Interviewer: The target is an acetyltransferase from Chloroflexota, possibly just one domain of it.

Target sequence: MRKIYIVYLNYKYKFLEVGESFRWGKNWRVRKGVLSIGHFAFIGPDAHIIYPTVIGDLTMLAPGVHIIGDDHDFSQIGEPIRVAKPEVNSKSLVTVIESEVWIGQRATIKHGVTVGRGSIVATGSMVTKDVPRYSIVAGNPAKIYKMRFSPDQIQLHEKELYG

The starting design is an 81-residue minibinder: MTEEEREKATIEQAEEQLEEYVTLLKQAKSEERQDRLVGFMDQLFEIYENNTDNPEAFEEKSAGTLEKVEALKREIEAANQ

Where does it sit?

Designer: Its first two helices lie against a helix near the target's N-terminus, which presents Ile4, Tyr5, Val7, Tyr8, Tyr11 and Lys12. The target's loops add Met1, Lys14, Lys26 and Lys32. All structures and outcomes here are computational predictions, with no experimental confirmation. Each mutant alters the binder and is compared with the template, the best design so far.

Interviewer: Take glutamine 34 to asparagine with aspartate 42 to serine. Gln34 rests against the target's Tyr11, while Asp42 hydrogen-bonds to its Tyr8 and forms a salt bridge with its Lys12. How is the predicted favourability of binding affected?

Designer: It goes down sharply, and no reliable bound structure emerges. Both side chains get shorter, and serine has no charge to pair with the lysine. Either mutation could be responsible.

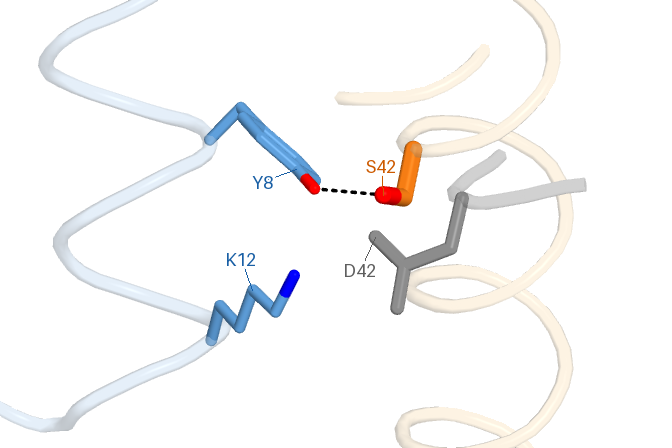
Aspartate 42 to serine near the target's Tyr8 and Lys12, with the old side chain gray, the new one orange and target residues blue. Here and below, any dashes link polar atoms that lie close in one sampled model; the text counts only contacts that most of the models share.

Interviewer: Glu19, in the first helix, touches the target's Ile4. Is modelled binding preserved, improved or reduced by glutamate 19 to arginine?

Designer: Greatly improved, so this becomes the template. Arg19 still touches Ile4. The binder's Val38 and Asp42 now pack against the target's Tyr8, though Leu18 leaves the target's Tyr5 and Asp42 keeps only its salt bridge to Lys12. Arginine's long stem may suit the isoleucine, but the contacts don't clearly explain so large a gain.

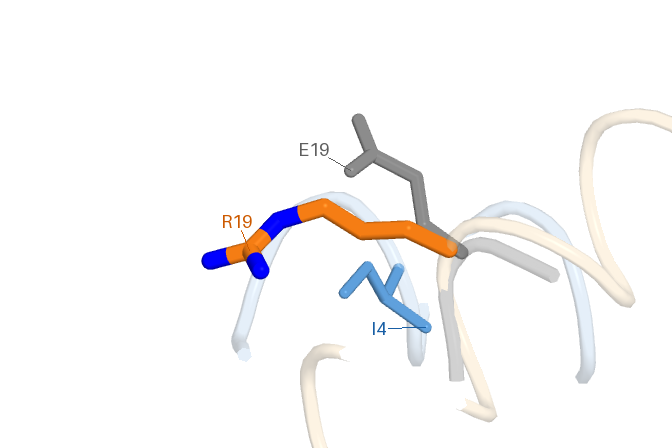
Glutamate 19 to arginine beside the target's Ile4.

Interviewer: Phe45, in the second helix, lies against the target's Tyr5 and Tyr8. What is the expected effect of phenylalanine 45 to valine?

Designer: It is expected to diminish binding greatly. Valine reaches both tyrosines, but the binder's Val38 and Asp42 lose their packing on Tyr8. In this template, the smaller side chain may change how the helix sits.

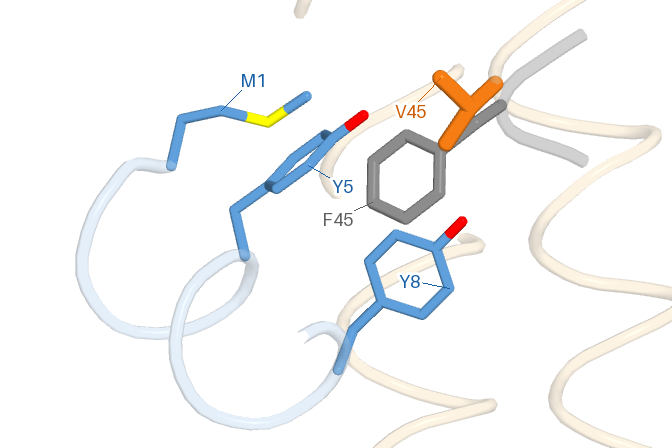
Phenylalanine 45 to valine with the target's Met1, Tyr5 and Tyr8.

Interviewer: Val22 touches the target's Val7, and Leu66, in the third helix, has no consistent target contact. Does valine 22 to alanine with leucine 66 to lysine reduce predicted affinity?

Designer: Yes, severely, and the model cannot place the binder with confidence. A charge replacing leucine might disturb the binder's own helix packing, but this pair doesn't separate the two effects.

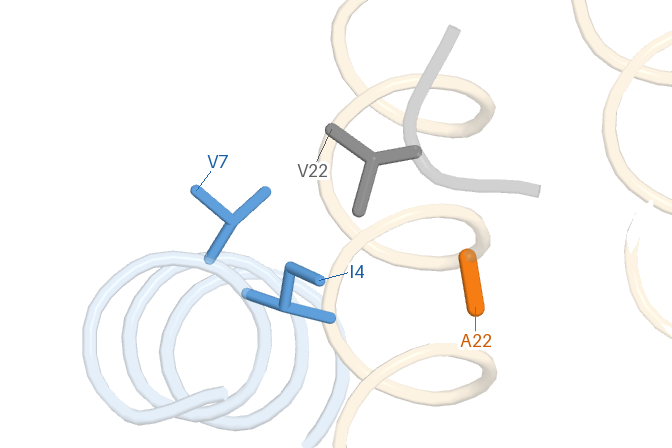
Valine 22 to alanine, overlaid on the template's pose near the target's Ile4 and Val7.

Interviewer: Now alanine 14 to arginine, lysine 26 to tyrosine and glutamine 34 to aspartate. The binder's Ala14 and Lys26 graze the target's Met1 and Tyr11, respectively. Gln34 touches that tyrosine and, in this template, hydrogen-bonds to the target's Lys14. Is the mutant predicted to be affinity-enhancing, affinity-reducing or neutral?

Designer: Strongly affinity-reducing, with no dependable pose. Arginine and tyrosine may crowd the interface, or aspartate may be too short to do glutamine's job.

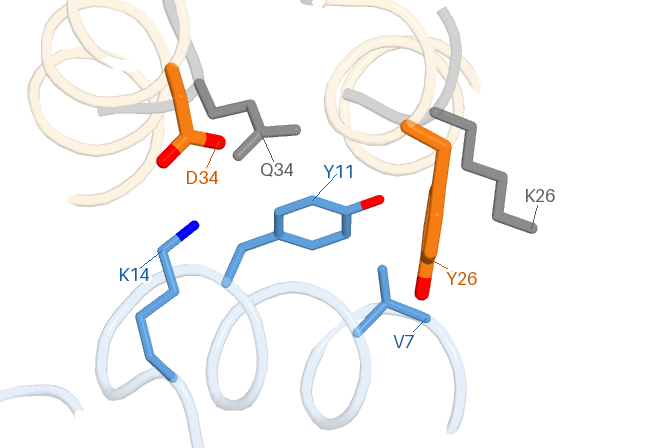
Glutamine 34 to aspartate and lysine 26 to tyrosine, overlaid on the template's pose with the target's Val7, Tyr11 and Lys14.

Interviewer: Glu15 lies against the target's Met1 and hydrogen-bonds to its backbone, while Glu31 touches the target's Lys14. What happens to computed binding with glutamate 15 to aspartate and glutamate 31 to arginine?

Designer: It becomes far less favourable, and the binder's position is uncertain. Aspartate may fall short of the backbone, and arginine brings positive charge to a lysine-rich patch. Either could contribute.

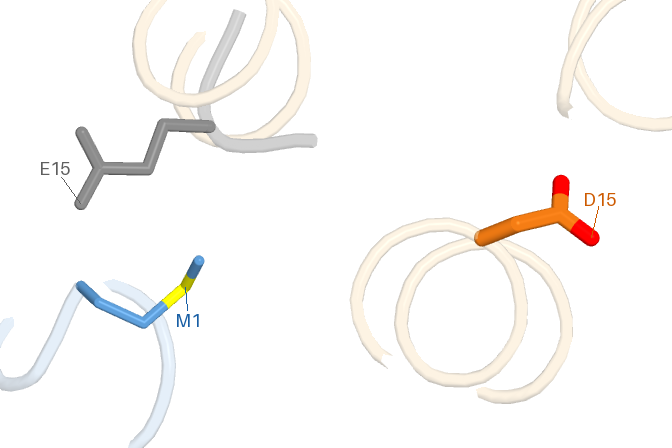
Glutamate 15 to aspartate, overlaid on the template's pose beside the target's Met1.

Interviewer: Consider glutamine 34 to tyrosine, methionine 41 to tyrosine and aspartate 42 to phenylalanine. Gln34 meets the target's Tyr11 and Lys14, Met41 its Tyr8, and Asp42 its Tyr8 and Lys12. Is predicted binding preserved, improved or reduced?

Designer: Much reduced, without a credible complex. So many new rings may overfill this face of the helix, and phenylalanine can supply neither aspartate's hydrogen bond nor its salt bridge.

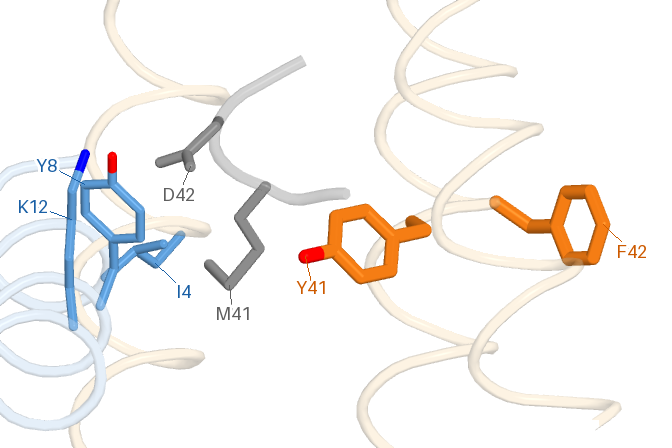
Aspartate 42 to phenylalanine and methionine 41 to tyrosine, overlaid on the template's pose with the target's Ile4, Tyr8 and Lys12.

Interviewer: Leu18 nestles against the target's Met1 and Ile4, and Gln34 against its Tyr11 and Lys14. What should we expect from leucine 18 to glutamate with glutamine 34 to tryptophan?

Designer: Far weaker predicted binding, and no trustworthy pose. Putting a charge among hydrophobic side chains is probably costly, though tryptophan's bulk could also be at fault.

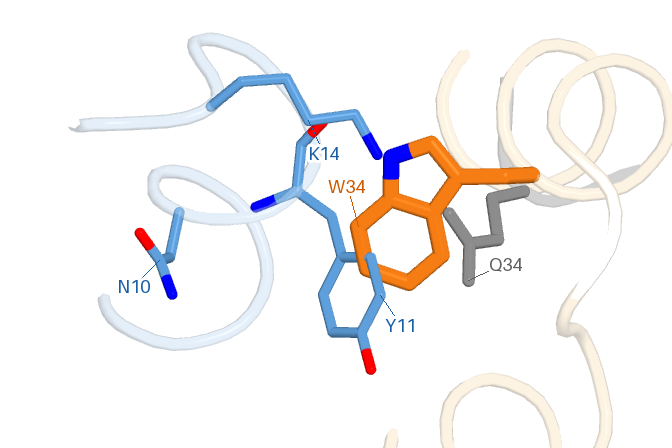
Glutamine 34 to tryptophan, overlaid on the template's pose near the target's Asn10, Tyr11 and Lys14.

Interviewer: Arg19 touches the target's Ile4, and Phe45 its Tyr5 and Tyr8. Does arginine 19 to leucine with phenylalanine 45 to tyrosine lower modelled affinity?

Designer: Yes, it does. Leu19 keeps the Ile4 contact, and Tyr45 keeps both tyrosines while adding a hydrogen bond to the backbone of the target's Tyr5. Both Tyr45 and the binder's Tyr48 now reach the target's Met1. These contacts don't explain the decline. Giving up arginine may matter, but that isn't isolated.

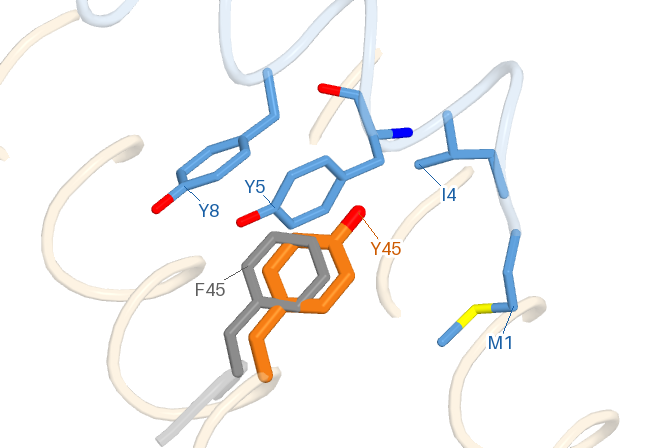
Phenylalanine 45 to tyrosine with the target's Met1, Ile4, Tyr5 and Tyr8.

Interviewer: The binder's Ile11 packs against the target's Met1, and Gln34 contacts its Tyr11 and Lys14. How would you classify isoleucine 11 to lysine with glutamine 34 to glutamate?

Designer: Affinity-enhancing in the prediction, and both mutations enter the template. Glu34 stays on the target's Tyr11 and turns the hydrogen bond with Lys14 into a salt bridge. The binder's Lys11 only brushes Met1, which its Tyr48 now contacts. Adding charge while keeping glutamine's length plausibly helps, though the credit belongs to the pair.

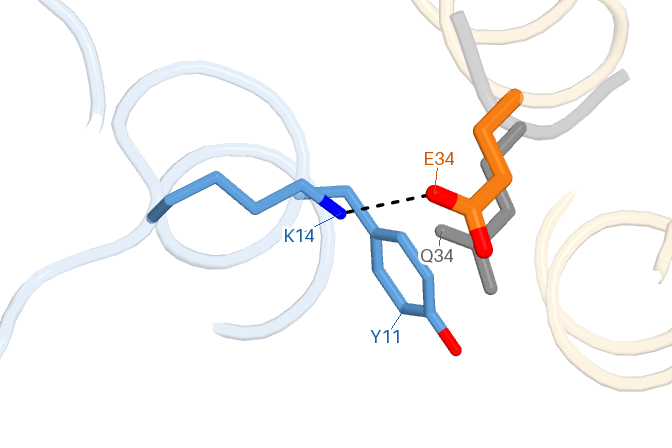
Glutamine 34 to glutamate with the target's Tyr11 and Lys14.

Interviewer: Glu15 now touches the target's Ile4 as well as Met1, and keeps its backbone hydrogen bond. How does glutamate 15 to tryptophan affect the predicted favourability of binding?

Designer: It goes down. Tryptophan touches both residues but loses the hydrogen bond, and the binder's Leu18 and Tyr48 come off Met1. Extra hydrophobic surface apparently doesn't compensate.

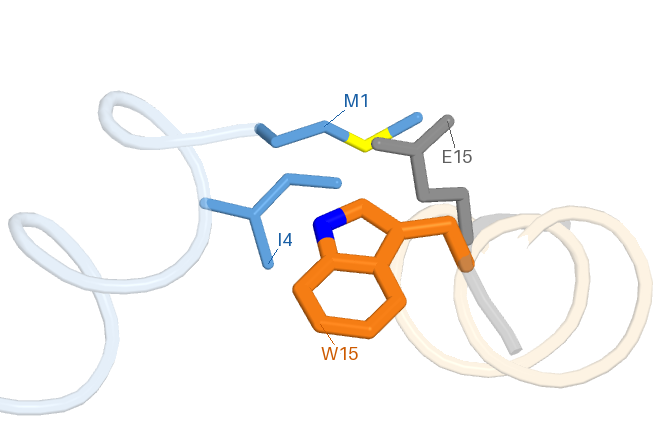
Glutamate 15 to tryptophan beside the target's Met1 and Ile4.

Interviewer: Try glutamate 15 to valine, arginine 19 to serine and valine 38 to serine. Glu15 holds the target's Met1 and Ile4, Arg19 shares that Ile4, and Val38 sits among its Tyr8, Tyr11 and Lys12. Is computed binding preserved, improved or reduced?

Designer: Heavily reduced, leaving no convincing pose. Valine cannot make glutamate's hydrogen bond, and the serines offer little hydrophobic surface. The losses may add up, but their shares are unknown.

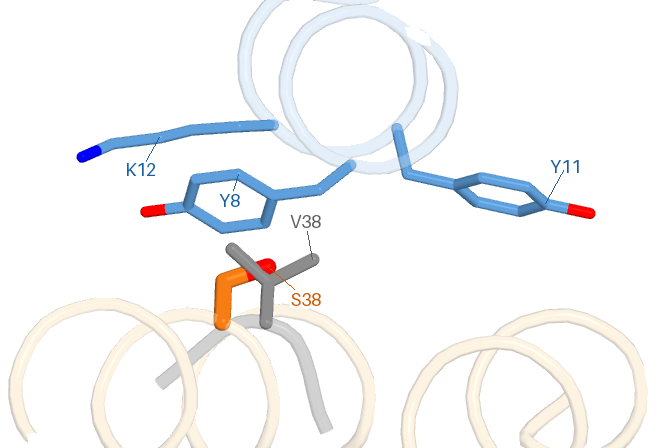
Valine 38 to serine with the target's Tyr8, Tyr11 and Lys12.

Interviewer: Asp35 forms a salt bridge with the target's Lys32. What is the expected effect of aspartate 35 to leucine?

Designer: Binding is expected to weaken greatly. Leucine hardly meets Lys32. New contacts form with the target's Ile4, Tyr5 and Tyr11, but the binder's Glu15 loses its backbone hydrogen bond, and both Glu15 and Leu18 leave Ile4. The salt bridge seems to help position the whole binder.

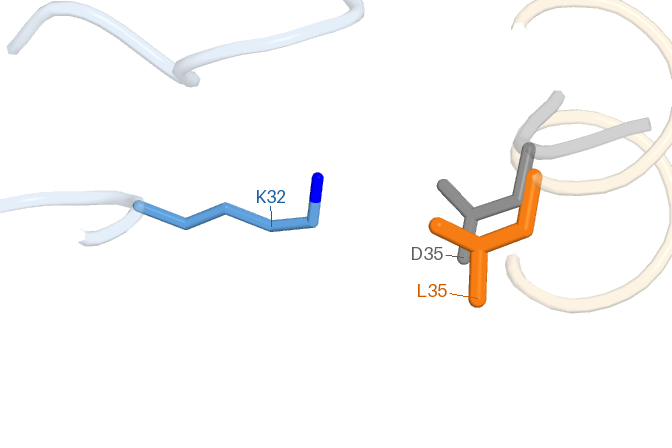
Aspartate 35 to leucine near the target's Lys32.

Interviewer: Leu25, in the first helix, rests on the target's Tyr11. Does leucine 25 to tyrosine reduce predicted affinity?

Designer: Yes, drastically, and no reliable complex is found. The longer, rigid ring probably doesn't fit where leucine does.

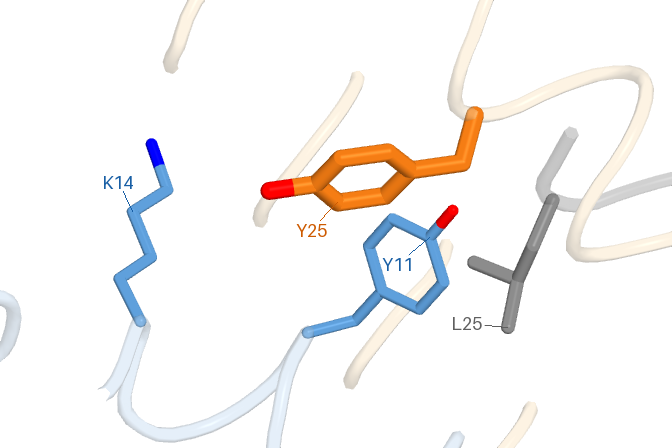
Leucine 25 to tyrosine near the target's Tyr11 and Lys14.

Interviewer: Asp42 engages the target's Tyr8 and Lys12, Phe45 its Tyr5 and Tyr8, and Tyr48 its Met1. How do you classify aspartate 42 to asparagine, phenylalanine 45 to histidine and tyrosine 48 to methionine together?

Designer: As strongly affinity-reducing in the model, with the binding position unresolved. Asparagine keeps aspartate's shape without its charge, and histidine makes a hydrophobic contact more polar. No single mutation can be blamed.

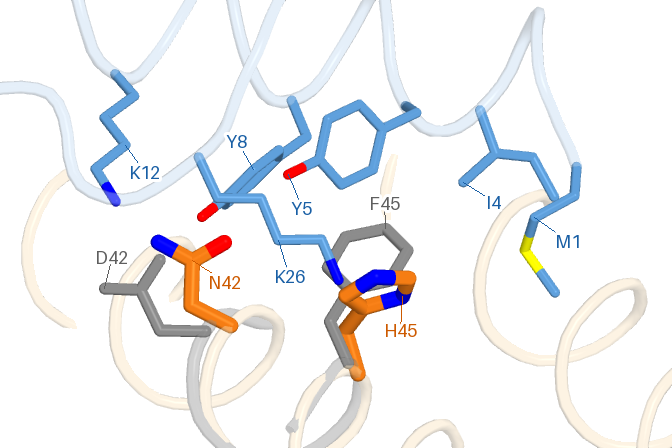
Phenylalanine 45 to histidine and aspartate 42 to asparagine, overlaid on the template's pose with the target's Met1, Ile4, Tyr5, Tyr8, Lys12 and Lys26.

Interviewer: The binder's Lys11 skims the target's Met1. How does lysine 11 to arginine affect the computed favourability of binding?

Designer: It is essentially unaffected, so the template keeps lysine. Arginine makes equally faint contact, suggesting that this edge position accepts either positive side chain.

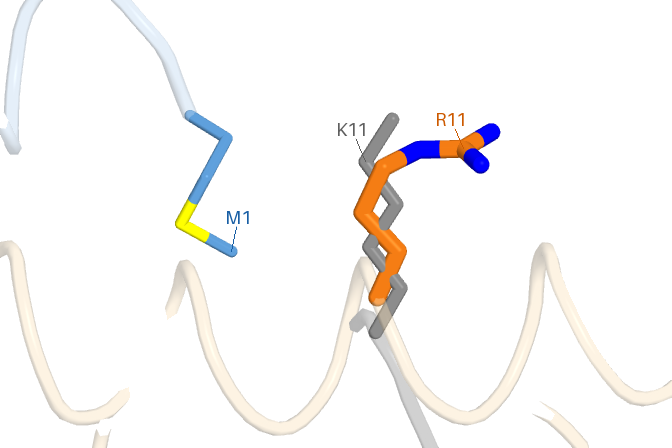
Lysine 11 to arginine near the target's Met1.

Interviewer: Asp42 packs against and hydrogen-bonds to the target's Tyr8, and pairs with its Lys12. Is predicted binding preserved, improved or reduced by aspartate 42 to leucine alone?

Designer: Greatly reduced, with no confident placement. Leucine is roughly similar in shape but can make neither polar interaction. Those interactions therefore look important, which fits the mutants carrying serine, phenylalanine or asparagine here.

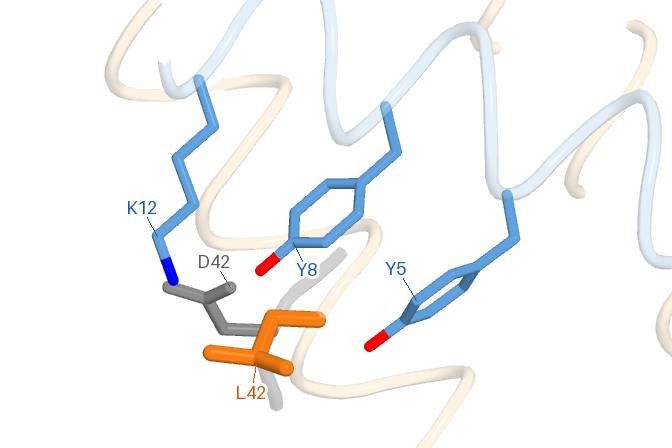
Aspartate 42 to leucine with the target's Tyr5, Tyr8 and Lys12.

Interviewer: Val22 touches the target's Val7, Phe45 its Tyr5 and Tyr8, and Val69, in the third helix, has no steady contact. What is the expected effect of valine 22 to alanine, phenylalanine 45 to valine and valine 69 to alanine?

Designer: They are expected to enhance binding, and this becomes the template. Ala22 and Val45 keep those partners, and Ala69 stays out of the interface. The binder's Lys26 gains the target's Val7, while Leu18 leaves Met1 and Ile4, and Tyr48 leaves Met1. Valine 45 alone did badly in an earlier template, and alanine 22 did badly alongside lysine 66, so context matters. Shrinking these side chains together may let the helices settle differently, though the contacts don't establish that.

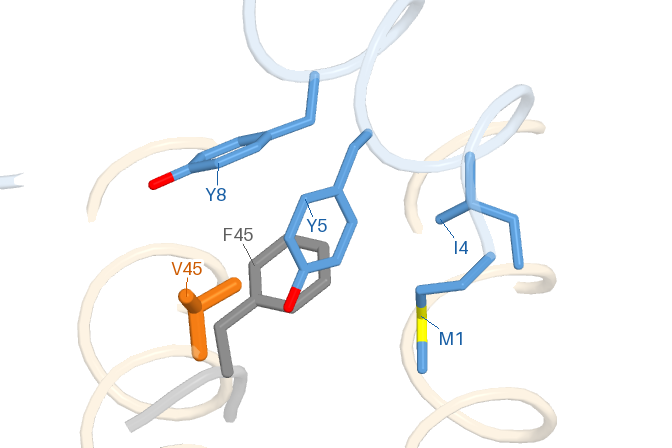
Phenylalanine 45 to valine with the target's Met1, Ile4, Tyr5 and Tyr8.

Interviewer: Which design is best overall?

Designer: That last mutant, which carries Lys11, Arg19, Ala22, Glu34, Val45 and Ala69. Its modelled interface is confident, and it is predicted to bind far better than the starting design.

Final sequence: MTEEEREKATKEQAEEQLREYATLLKQAKSEEREDRLVGFMDQLVEIYENNTDNPEAFEEKSAGTLEKAEALKREIEAANQ

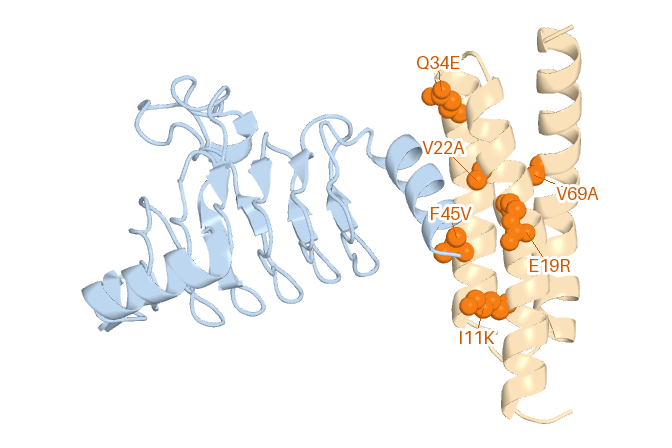
The final complex, with the target pale blue, the binder pale orange and side chains that differ from the start as orange spheres.

Interviewer: So what does this target want from a binder?

Designer: The predictions favour a modestly sized hydrophobic centre bordered by acids. The binder's Ala22 meets the target's Val7, Leu25 and Val38 its Tyr11, and Met41 and Val45 its Tyr8. Around them, Asp42 pairs with the target's Lys12 and hydrogen-bonds to its Tyr8, Glu34 pairs with its Lys14, Glu31 and Asp35 with its Lys32, and Glu49 with its Lys26. Near the target's N-terminus, the predictions favour Glu15 for the Met1 backbone and Arg19 against Ile4.

Single mutations give the clearest support for Glu15, Arg19, Leu25, Asp35 and Asp42. The predictions argue against replacing the acids at 15, 35 or 42 with hydrophobic residues, putting tyrosine at 25, or shrinking position 45 on its own.